# Reading the interface between a minibinder and a phage protein

The binder covers a mixed surface on its target, a phage protein: hydrophobic side chains from helices and loops, bordered by arginines and by a stretch of strand and loop.

Target sequence: MKTLTHEQYLALLYSQNVERQDYAVICPMCGTVQSARLLIQAGVAPDFGGAVRYLGFSCVGRFTGKGSPSVEKGKNHGCDWTLGGLLHCHVMVLEDPTGVKRPVFEPASPEQARELAARMGVIYE

Starting minibinder, 84 residues: GEREEFKELAREMREVIREIRKNPKPKKFYPRLEELFSMFLYLALLSGKLSKRMIKIAKAIKKKDYSFAIELLEDLLEEIERKN

This is the structural model for those sequences.
Amino acid sequence: MKTLTHEQYLALLYSQNVERQDYAVICPMCGTVQSARLLIQAGVAPDFGGAVRYLGFSCVGRFTGKGSPSVEKGKNHGCDWTLGGLLHCHVMVLEDPTGVKRPVFEPASPEQARELAARMGVIYE
Amino acid sequence: GEREEFKELAREMREVIREIRKNPKPKKFYPRLEELFSMFLYLALLSGKLSKRMIKIAKAIKKKDYSFAIELLEDLLEEIERKN
Repeated sequence: MKTLTHEQYLALLYSQNVERQDYAVICPMCGTVQSARLLIQAGVAPDFGGAVRYLGFSCVGRFTGKGSPSVEKGKNHGCDWTLGGLLHCHVMVLEDPTGVKRPVFEPASPEQARELAARMGVIYE
Repeated sequence: GEREEFKELAREMREVIREIRKNPKPKKFYPRLEELFSMFLYLALLSGKLSKRMIKIAKAIKKKDYSFAIELLEDLLEEIERKN
């Protein structure tokens, strides 16, 4: 389990060098890389604000099959297990200045973020 | 966008708080409140709006001081809903 400050977490997202809709994180249960753009295209939310509600806590697989386009499957696991605030499946936590820790999906690598964006129709460089 | 989602999360948390206050055994509702607040904090972080008030509420929840956390949270949520 990794522990990051808010600043370190944001720095990892910024290092992806993509627009905020394409910031990518990794589901710890199935390894699926997801972004706000993926969630929007899957019909989970209409915009960035709505997508961010789920981005760091729920795998997009929870929402597939609700009339939305299928996302590319991560191997044999649909991420239909819900672990957000109820059960801890996250391998990363954010720590604030007072030492309080909250679980979160970890940022993907810059390469993973760009590959996902390309699949969503957005080319960087 | 973000403003609307903050208001939606606030509305949902206020619904859970109402259930907590009217239920003689409110313990089953705390996990849902914590889940909603975690989403709220993450949105605030990614939106550049994370505040000391929000961190204080998070600390109260971590300590399982739900009465205190709910007092602080209601003040925050009222401000969010009032701003529109």

At the start, binder helix 2 lies across target H6, Y9, L10, V52 and F57. Helix 1 meets target R20, F48 and R53, while helix 3 reaches target D96 and V100.

All structures and outcomes here come from computational prediction, with no laboratory measurement behind them. Each step makes one or more substitutions in the parent, the best design so far, and is compared with it.

## Step 1: L to D at position 41, Y to K at position 42

In helix 2, L41 rests against target R102. Binder Y42 hydrogen-bonds to target Y9 and nestles among V52, G56, F57 and V104. Are charges here good or bad for binding?

Result: Very bad, by prediction. The variant cannot be placed confidently on the target. Burying charge is a plausible cause, though the two substitutions are not tested separately.

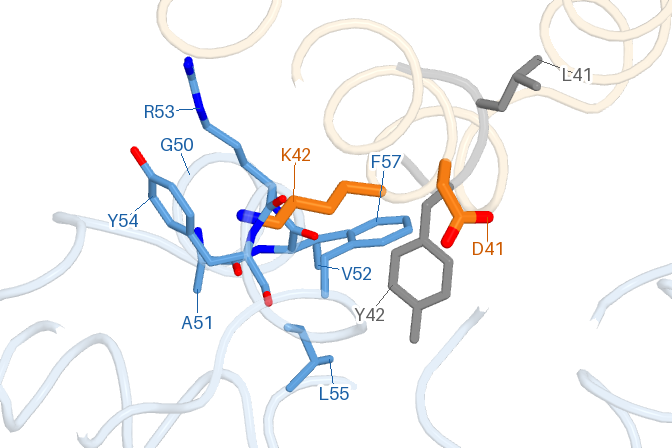
L to D at position 41 and Y to K at position 42, overlaid on the parent's pose, with old side chains gray, new ones orange and target residues including V52 and F57 blue. Here and below, any dashes link polar atoms that lie close in one sampled model; a bond that most other predictions lack is treated as absent in the text.

## Step 2: L to N at position 45

L45, in helix 2, touches target H6 and L10. Would asparagine cost the binder its grip?

Result: No, the predicted grip stays about the same, and the parent is kept. N45 leaves L10 but hydrogen-bonds to the backbone of H6, which may offset the lost packing.

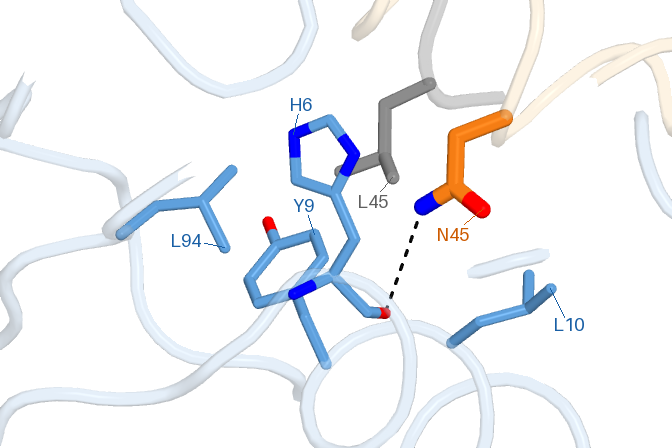
L to N at position 45, beside target H6, Y9 and L10.

## Step 3: L to I at position 46

L46, in helix 2, lies against target L13 and V52. Does the isoleucine variant bind more tightly or more loosely than the parent?

Result: More tightly, as modelled, so it becomes the parent. I46 keeps V52 and trades L13 for target F48. Binder S38 gains a hydrogen bond to target R102, and binder S47 a backbone hydrogen bond to target R20. Branching closer to the backbone may let the helix seat better.

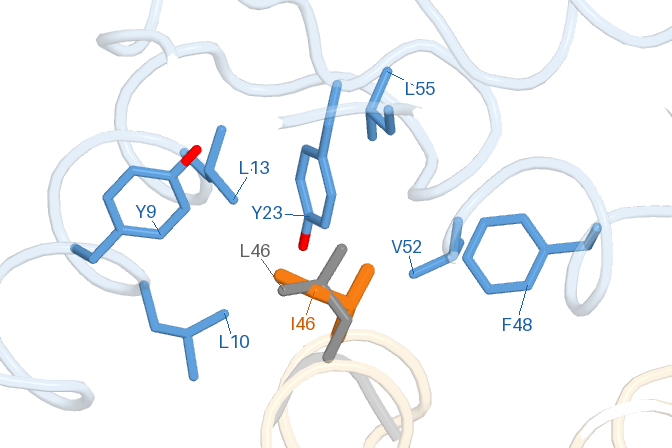
L to I at position 46, among target L13, F48 and V52.

## Step 4: E to Y at position 2, A to N at position 58

E2, in helix 1, forms a salt bridge with target R20. A58, in helix 3, sits against target P97 and T98. Do these substitutions favor or disfavor the complex?

Result: The complex is predicted to be disfavored, and the parent stays. Y2 leans on target R20 and F48, while N58 only grazes target D96 and V100. The pose shifts, and binder E5 loses its salt bridge to target R53. Either substitution could be responsible.

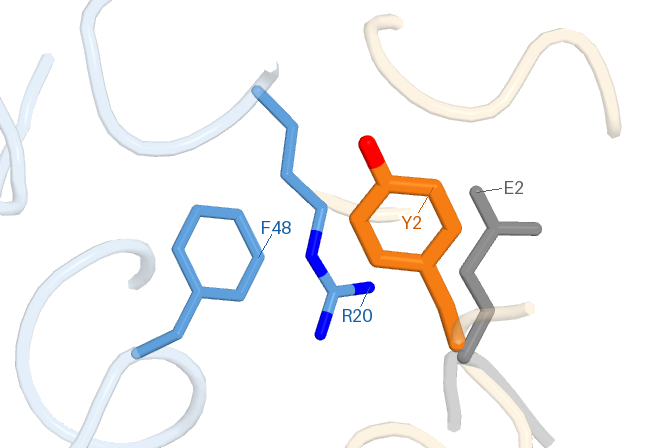
E to Y at position 2, near target R20 and F48, with the parent overlaid on the new pose.

## Step 5: E to P at position 2

Binder E2 still pairs with target R20. Is proline in its place good or bad for binding?

Result: Good, the prediction says, and P2 is carried forward. It rests on target F48, while binder S38 and M39 pick up target V100 and F57, respectively. Proline suits the first turn of a helix, and its ring probably offers F48 a useful nonpolar surface.

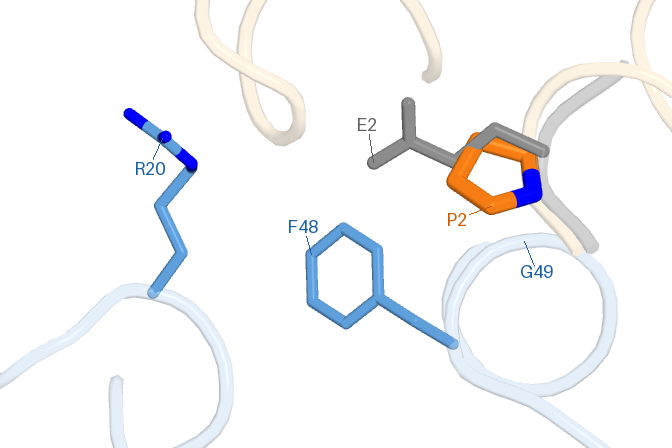
E to P at position 2, beside target R20, F48 and G49.

## Step 6: L to Y at position 45

Binder L45 contacts target H6 and L10. Would tyrosine loosen the grip?

Result: Yes, the computed grip loosens greatly, so L45 stays. Y45 touches H6 and hydrogen-bonds to target E7, but binder L43 loses target G49 and V52, and binder Y42 its hydrogen bond to target Y9. Since the smaller asparagine is tolerated in step 2, bulk is the likely problem.

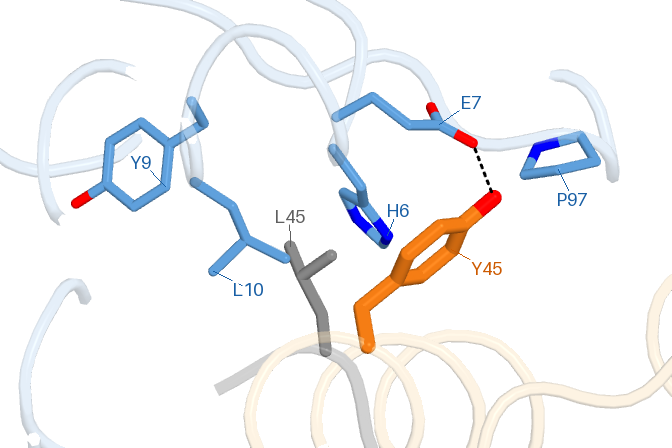
L to Y at position 45, beside target H6, E7 and L10.

## Step 7: L to I at position 43, L to N at position 45

In helix 2, L43 covers target G49 and V52, and L45 meets target H6 and L10. Is binding tighter or looser with both replaced?

Result: Looser, in the prediction, and neither substitution is kept. I43 retains only V52, N45 hydrogen-bonds to the H6 backbone, and binder E5 loses target R53. Step 2 points suspicion toward I43, but its parent is different, so the blame is uncertain.

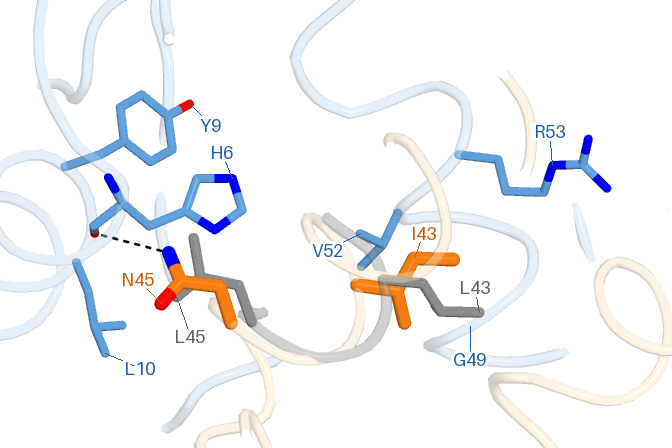
L to I at position 43 and L to N at position 45, with target H6, L10, G49 and V52.

## Step 8: E to R at position 8, M to N at position 39

E8, in helix 1, just brushes target R53. M39, in helix 2, lies against target R53 and F57. Is complex formation favored or disfavored by this pair?

Result: Favored, as computed, and both join the parent. N39 hydrogen-bonds to target R102, and binder K62 reaches target G99. R8 sits near the like-charged R53, which loses its salt bridges to binder E5 and E12. The new contacts may outweigh those costs, but neither substitution can be credited alone.

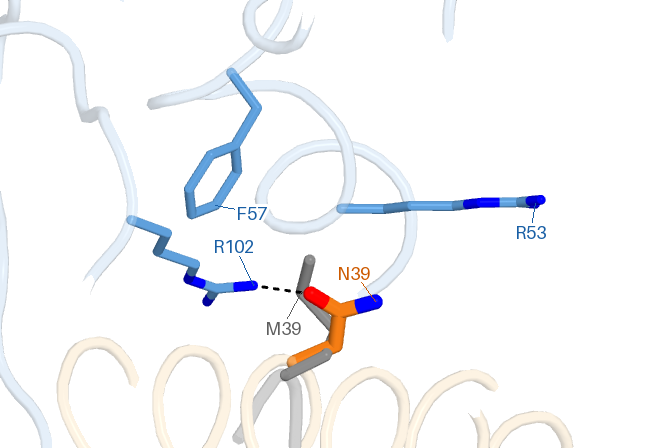
M to N at position 39, with target R53, F57 and R102.

## Step 9: N to W at position 39

Binder N39 now hydrogen-bonds to target R102. Is tryptophan here good or bad for binding?

Result: Predicted binding suffers badly, so N39 remains. W39 gives up R102 to lie on target R53 and F57, and binder Y42 loses its hydrogen bond to target Y9. Methionine reaches those same two residues in the previous parent, so the large, rigid ring may add to the cost of losing R102.

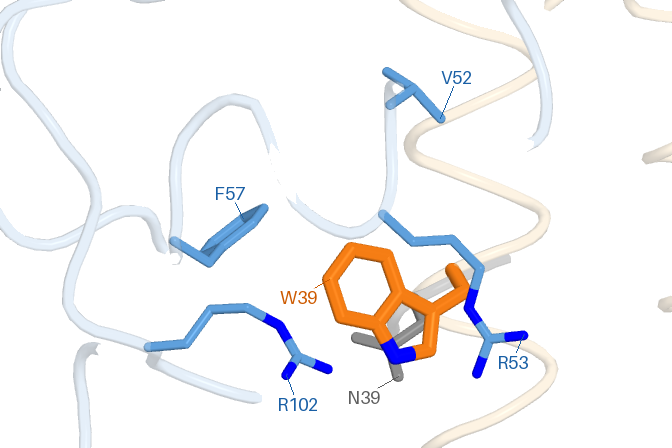
N to W at position 39, among target R53, F57 and R102.

## Step 10: S to Y at position 38, Y to N at position 42

In helix 2, S38 hydrogen-bonds to target D96 and R102, while Y42 sits among target Y9, V52, F57 and L94. Would this variant lose grip?

Result: Yes, its expected grip is far weaker, and it is dropped. No reliable pose emerges. Tyrosine may crowd the serine's polar site, and asparagine may leave the hydrophobic site underfilled.

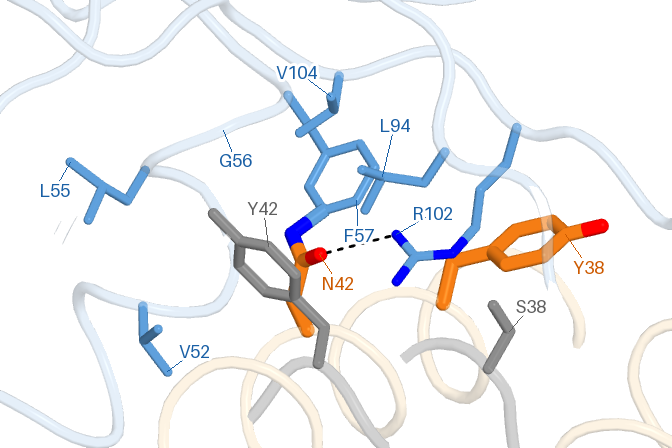
S to Y at position 38 and Y to N at position 42, with target V52, F57, L94 and R102.

## Step 11: E to R at position 34

E34, in helix 2, hardly reaches target V100. Does reversing its charge make binding tighter or looser?

Result: Neither; predicted binding is about equal, and the parent stands. R34 settles against V100, while binder L41 loses target D96. The position seems too peripheral for its charge to matter much.

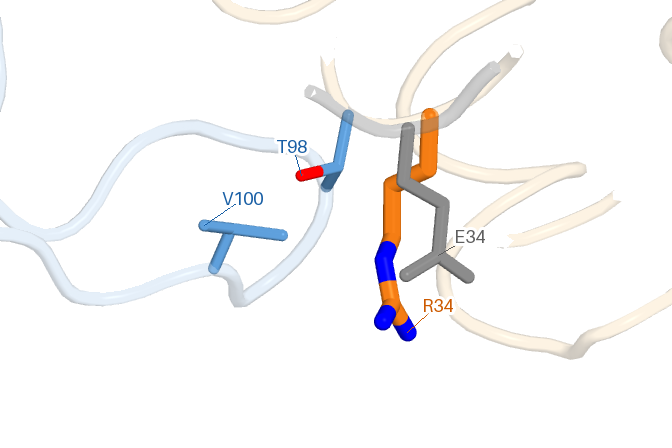
E to R at position 34, near target T98 and V100.

## Step 12: K to R at position 59

K59, in helix 3, now makes only glancing contact with target P97. Does arginine favor or disfavor the complex?

Result: Neither; modelled complex formation is essentially unaffected, and K59 stays. R59 also just skims P97, so the same charge in a marginal position probably changes little.

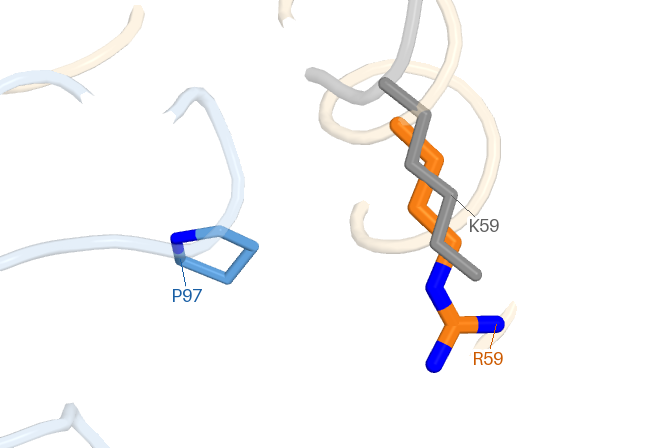
K to R at position 59, near target P97.

## Step 13: E to N at position 5

E5, in helix 1, rests against target G49. Is a shorter, neutral side chain good or bad for binding?

Result: Bad, by a wide predicted margin, so E5 stays. N5 keeps G49 and hydrogen-bonds to target D47, but binder P2 leaves target F48 and binder Y42 loses its hydrogen bond to target Y9. The new bond may draw helix 1 into a poorer position.

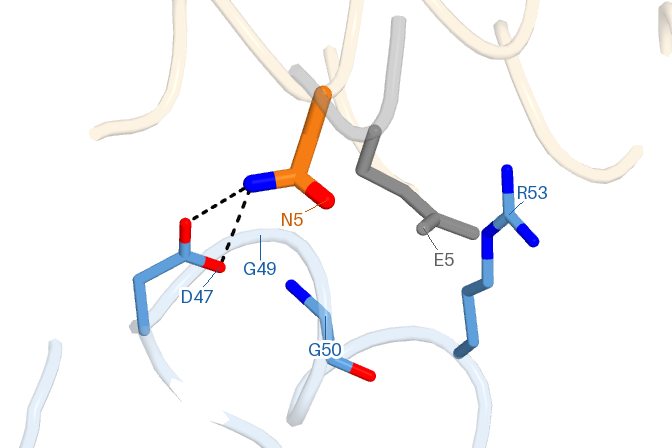
E to N at position 5, beside target D47, G49 and R53.

## Step 14: G to E at position 48

Binder G48, in the loop after helix 2, lies at the fringe of target R20. Would glutamate weaken the grip?

Result: Yes, the modelled grip weakens sharply, and glycine is retained. E48 finds no stable target partner. Binder E5 and E12 regain salt bridges to target R53, while binder P2 loses target F48. These contacts do not explain so large a drop; the loop may need glycine's backbone flexibility.

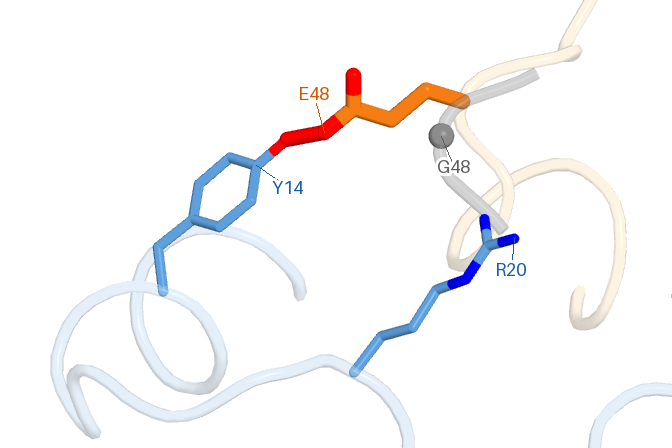
G to E at position 48, near target Y14 and R20.

## Step 15: E to I at position 5

Binder E5 touches target G49. Does a branched hydrophobic residue here give tighter or looser binding?

Result: Far looser, as predicted, and the parent is unchanged. The variant has no dependable pose from which to read contacts. Isoleucine may be poorly suited to the polar surroundings near target D47 and R53.

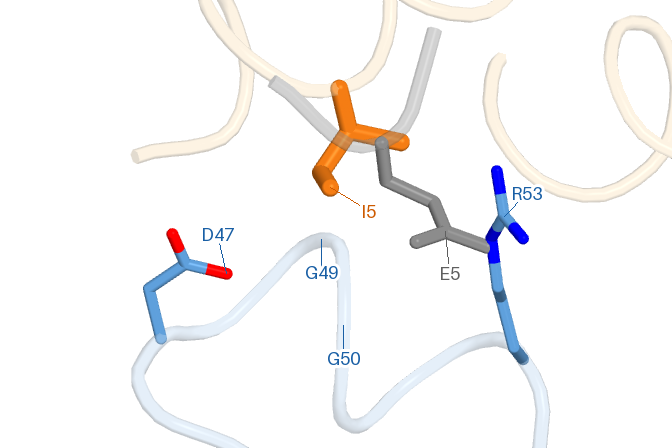
E to I at position 5, with target D47, G49 and R53.

## Step 16: S to V at position 38, A to R at position 58

Binder S38 hydrogen-bonds to target D96 and R102, and binder A58 fits against target P97 and T98. Is the complex favored or disfavored when both grow?

Result: Strongly disfavored in the prediction, with no convincing placement, so both are discarded. Valine lacks serine's hydroxyl, and arginine may not fit alanine's space. Their effects cannot be separated here.

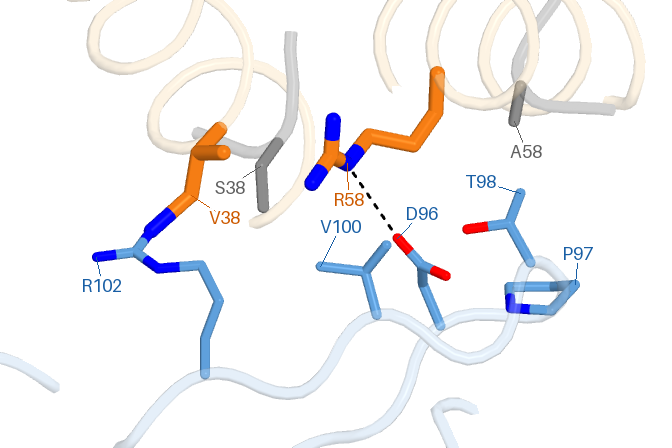
S to V at position 38 and A to R at position 58, with target D96, P97, T98 and R102.

## Step 17: E to L at position 5

Leucine suits helices better than isoleucine does. Is it good or bad for binding in place of binder E5, against target G49?

Result: Very bad, as computed, and E5 stays. The pose is again uncertain. With asparagine, isoleucine and leucine all faring poorly, glutamate's charge may matter, even without a salt bridge in this parent.

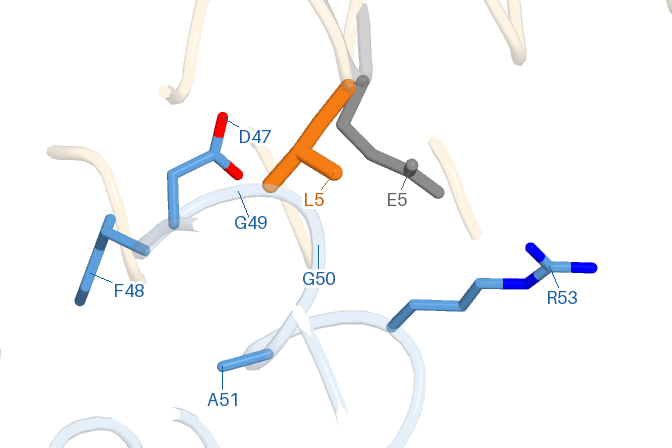
E to L at position 5, overlaid on the parent's pose near target D47, G49 and R53.

## Step 18: Y to M at position 42, I to F at position 61

Binder Y42 hydrogen-bonds to target Y9 and contacts V52, F57 and L94. I61, in helix 3, touches target T98. Would these hydrophobic replacements loosen the grip?

Result: Yes, the predicted grip is much weaker, and the parent is kept. No trustworthy pose is found. Methionine may be unable to stand in for the aromatic ring, or phenylalanine may crowd T98.

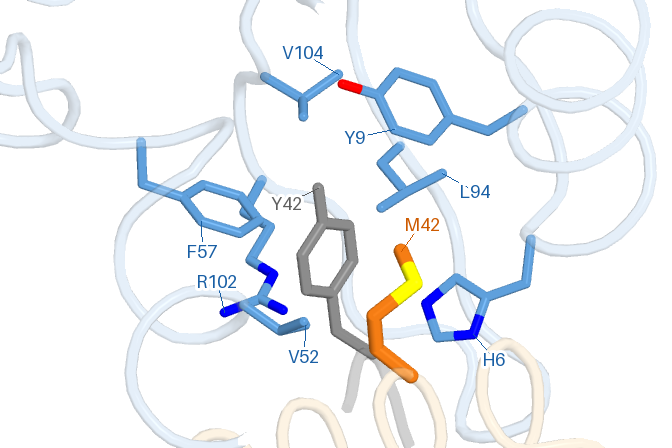
Y to M at position 42, among target Y9, V52, F57 and L94.

## What this target wants from a binder

The best design comes from step 8, with a confident modelled interface and far better predicted binding than the start. It carries E to P at position 2, E to R at position 8, M to N at position 39 and L to I at position 46.

Final sequence: GPREEFKRLAREMREVIREIRKNPKPKKFYPRLEELFSNFLYLALISGKLSKRMIKIAKAIKKKDYSFAIELLEDLLEEIERKN

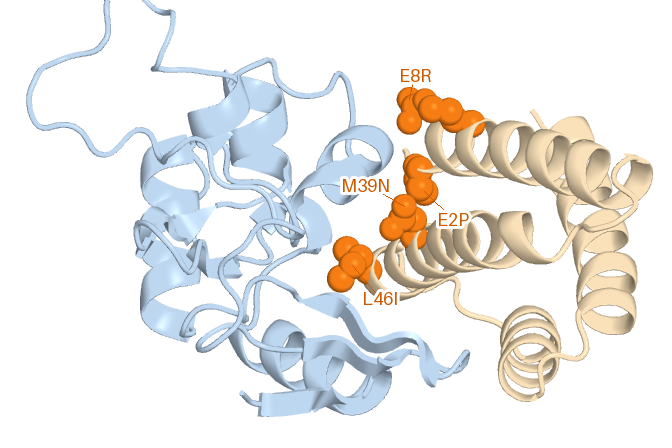
The final complex, with the target pale blue, the binder pale orange and side chains that differ from the start as orange spheres.

The predictions favor an interface carried by binder helix 2. Y42 fills the site around target Y9, V52 and F57, and I46 spans target F48 and V52. Small polar S38 and N39 hydrogen-bond to target R102. On the flanks, the favored design places P2 on target F48, acidic E5 by target G49 and small A58 against target P97 and T98. Support for binder positions 38, 42 and 58 comes only from paired substitutions.

Arginine is tolerated at binder positions 34 and 59. The predictions argue against large aromatics at positions 39 and 45, neutral replacements for E5, and glutamate in place of the loop glycine at position 48.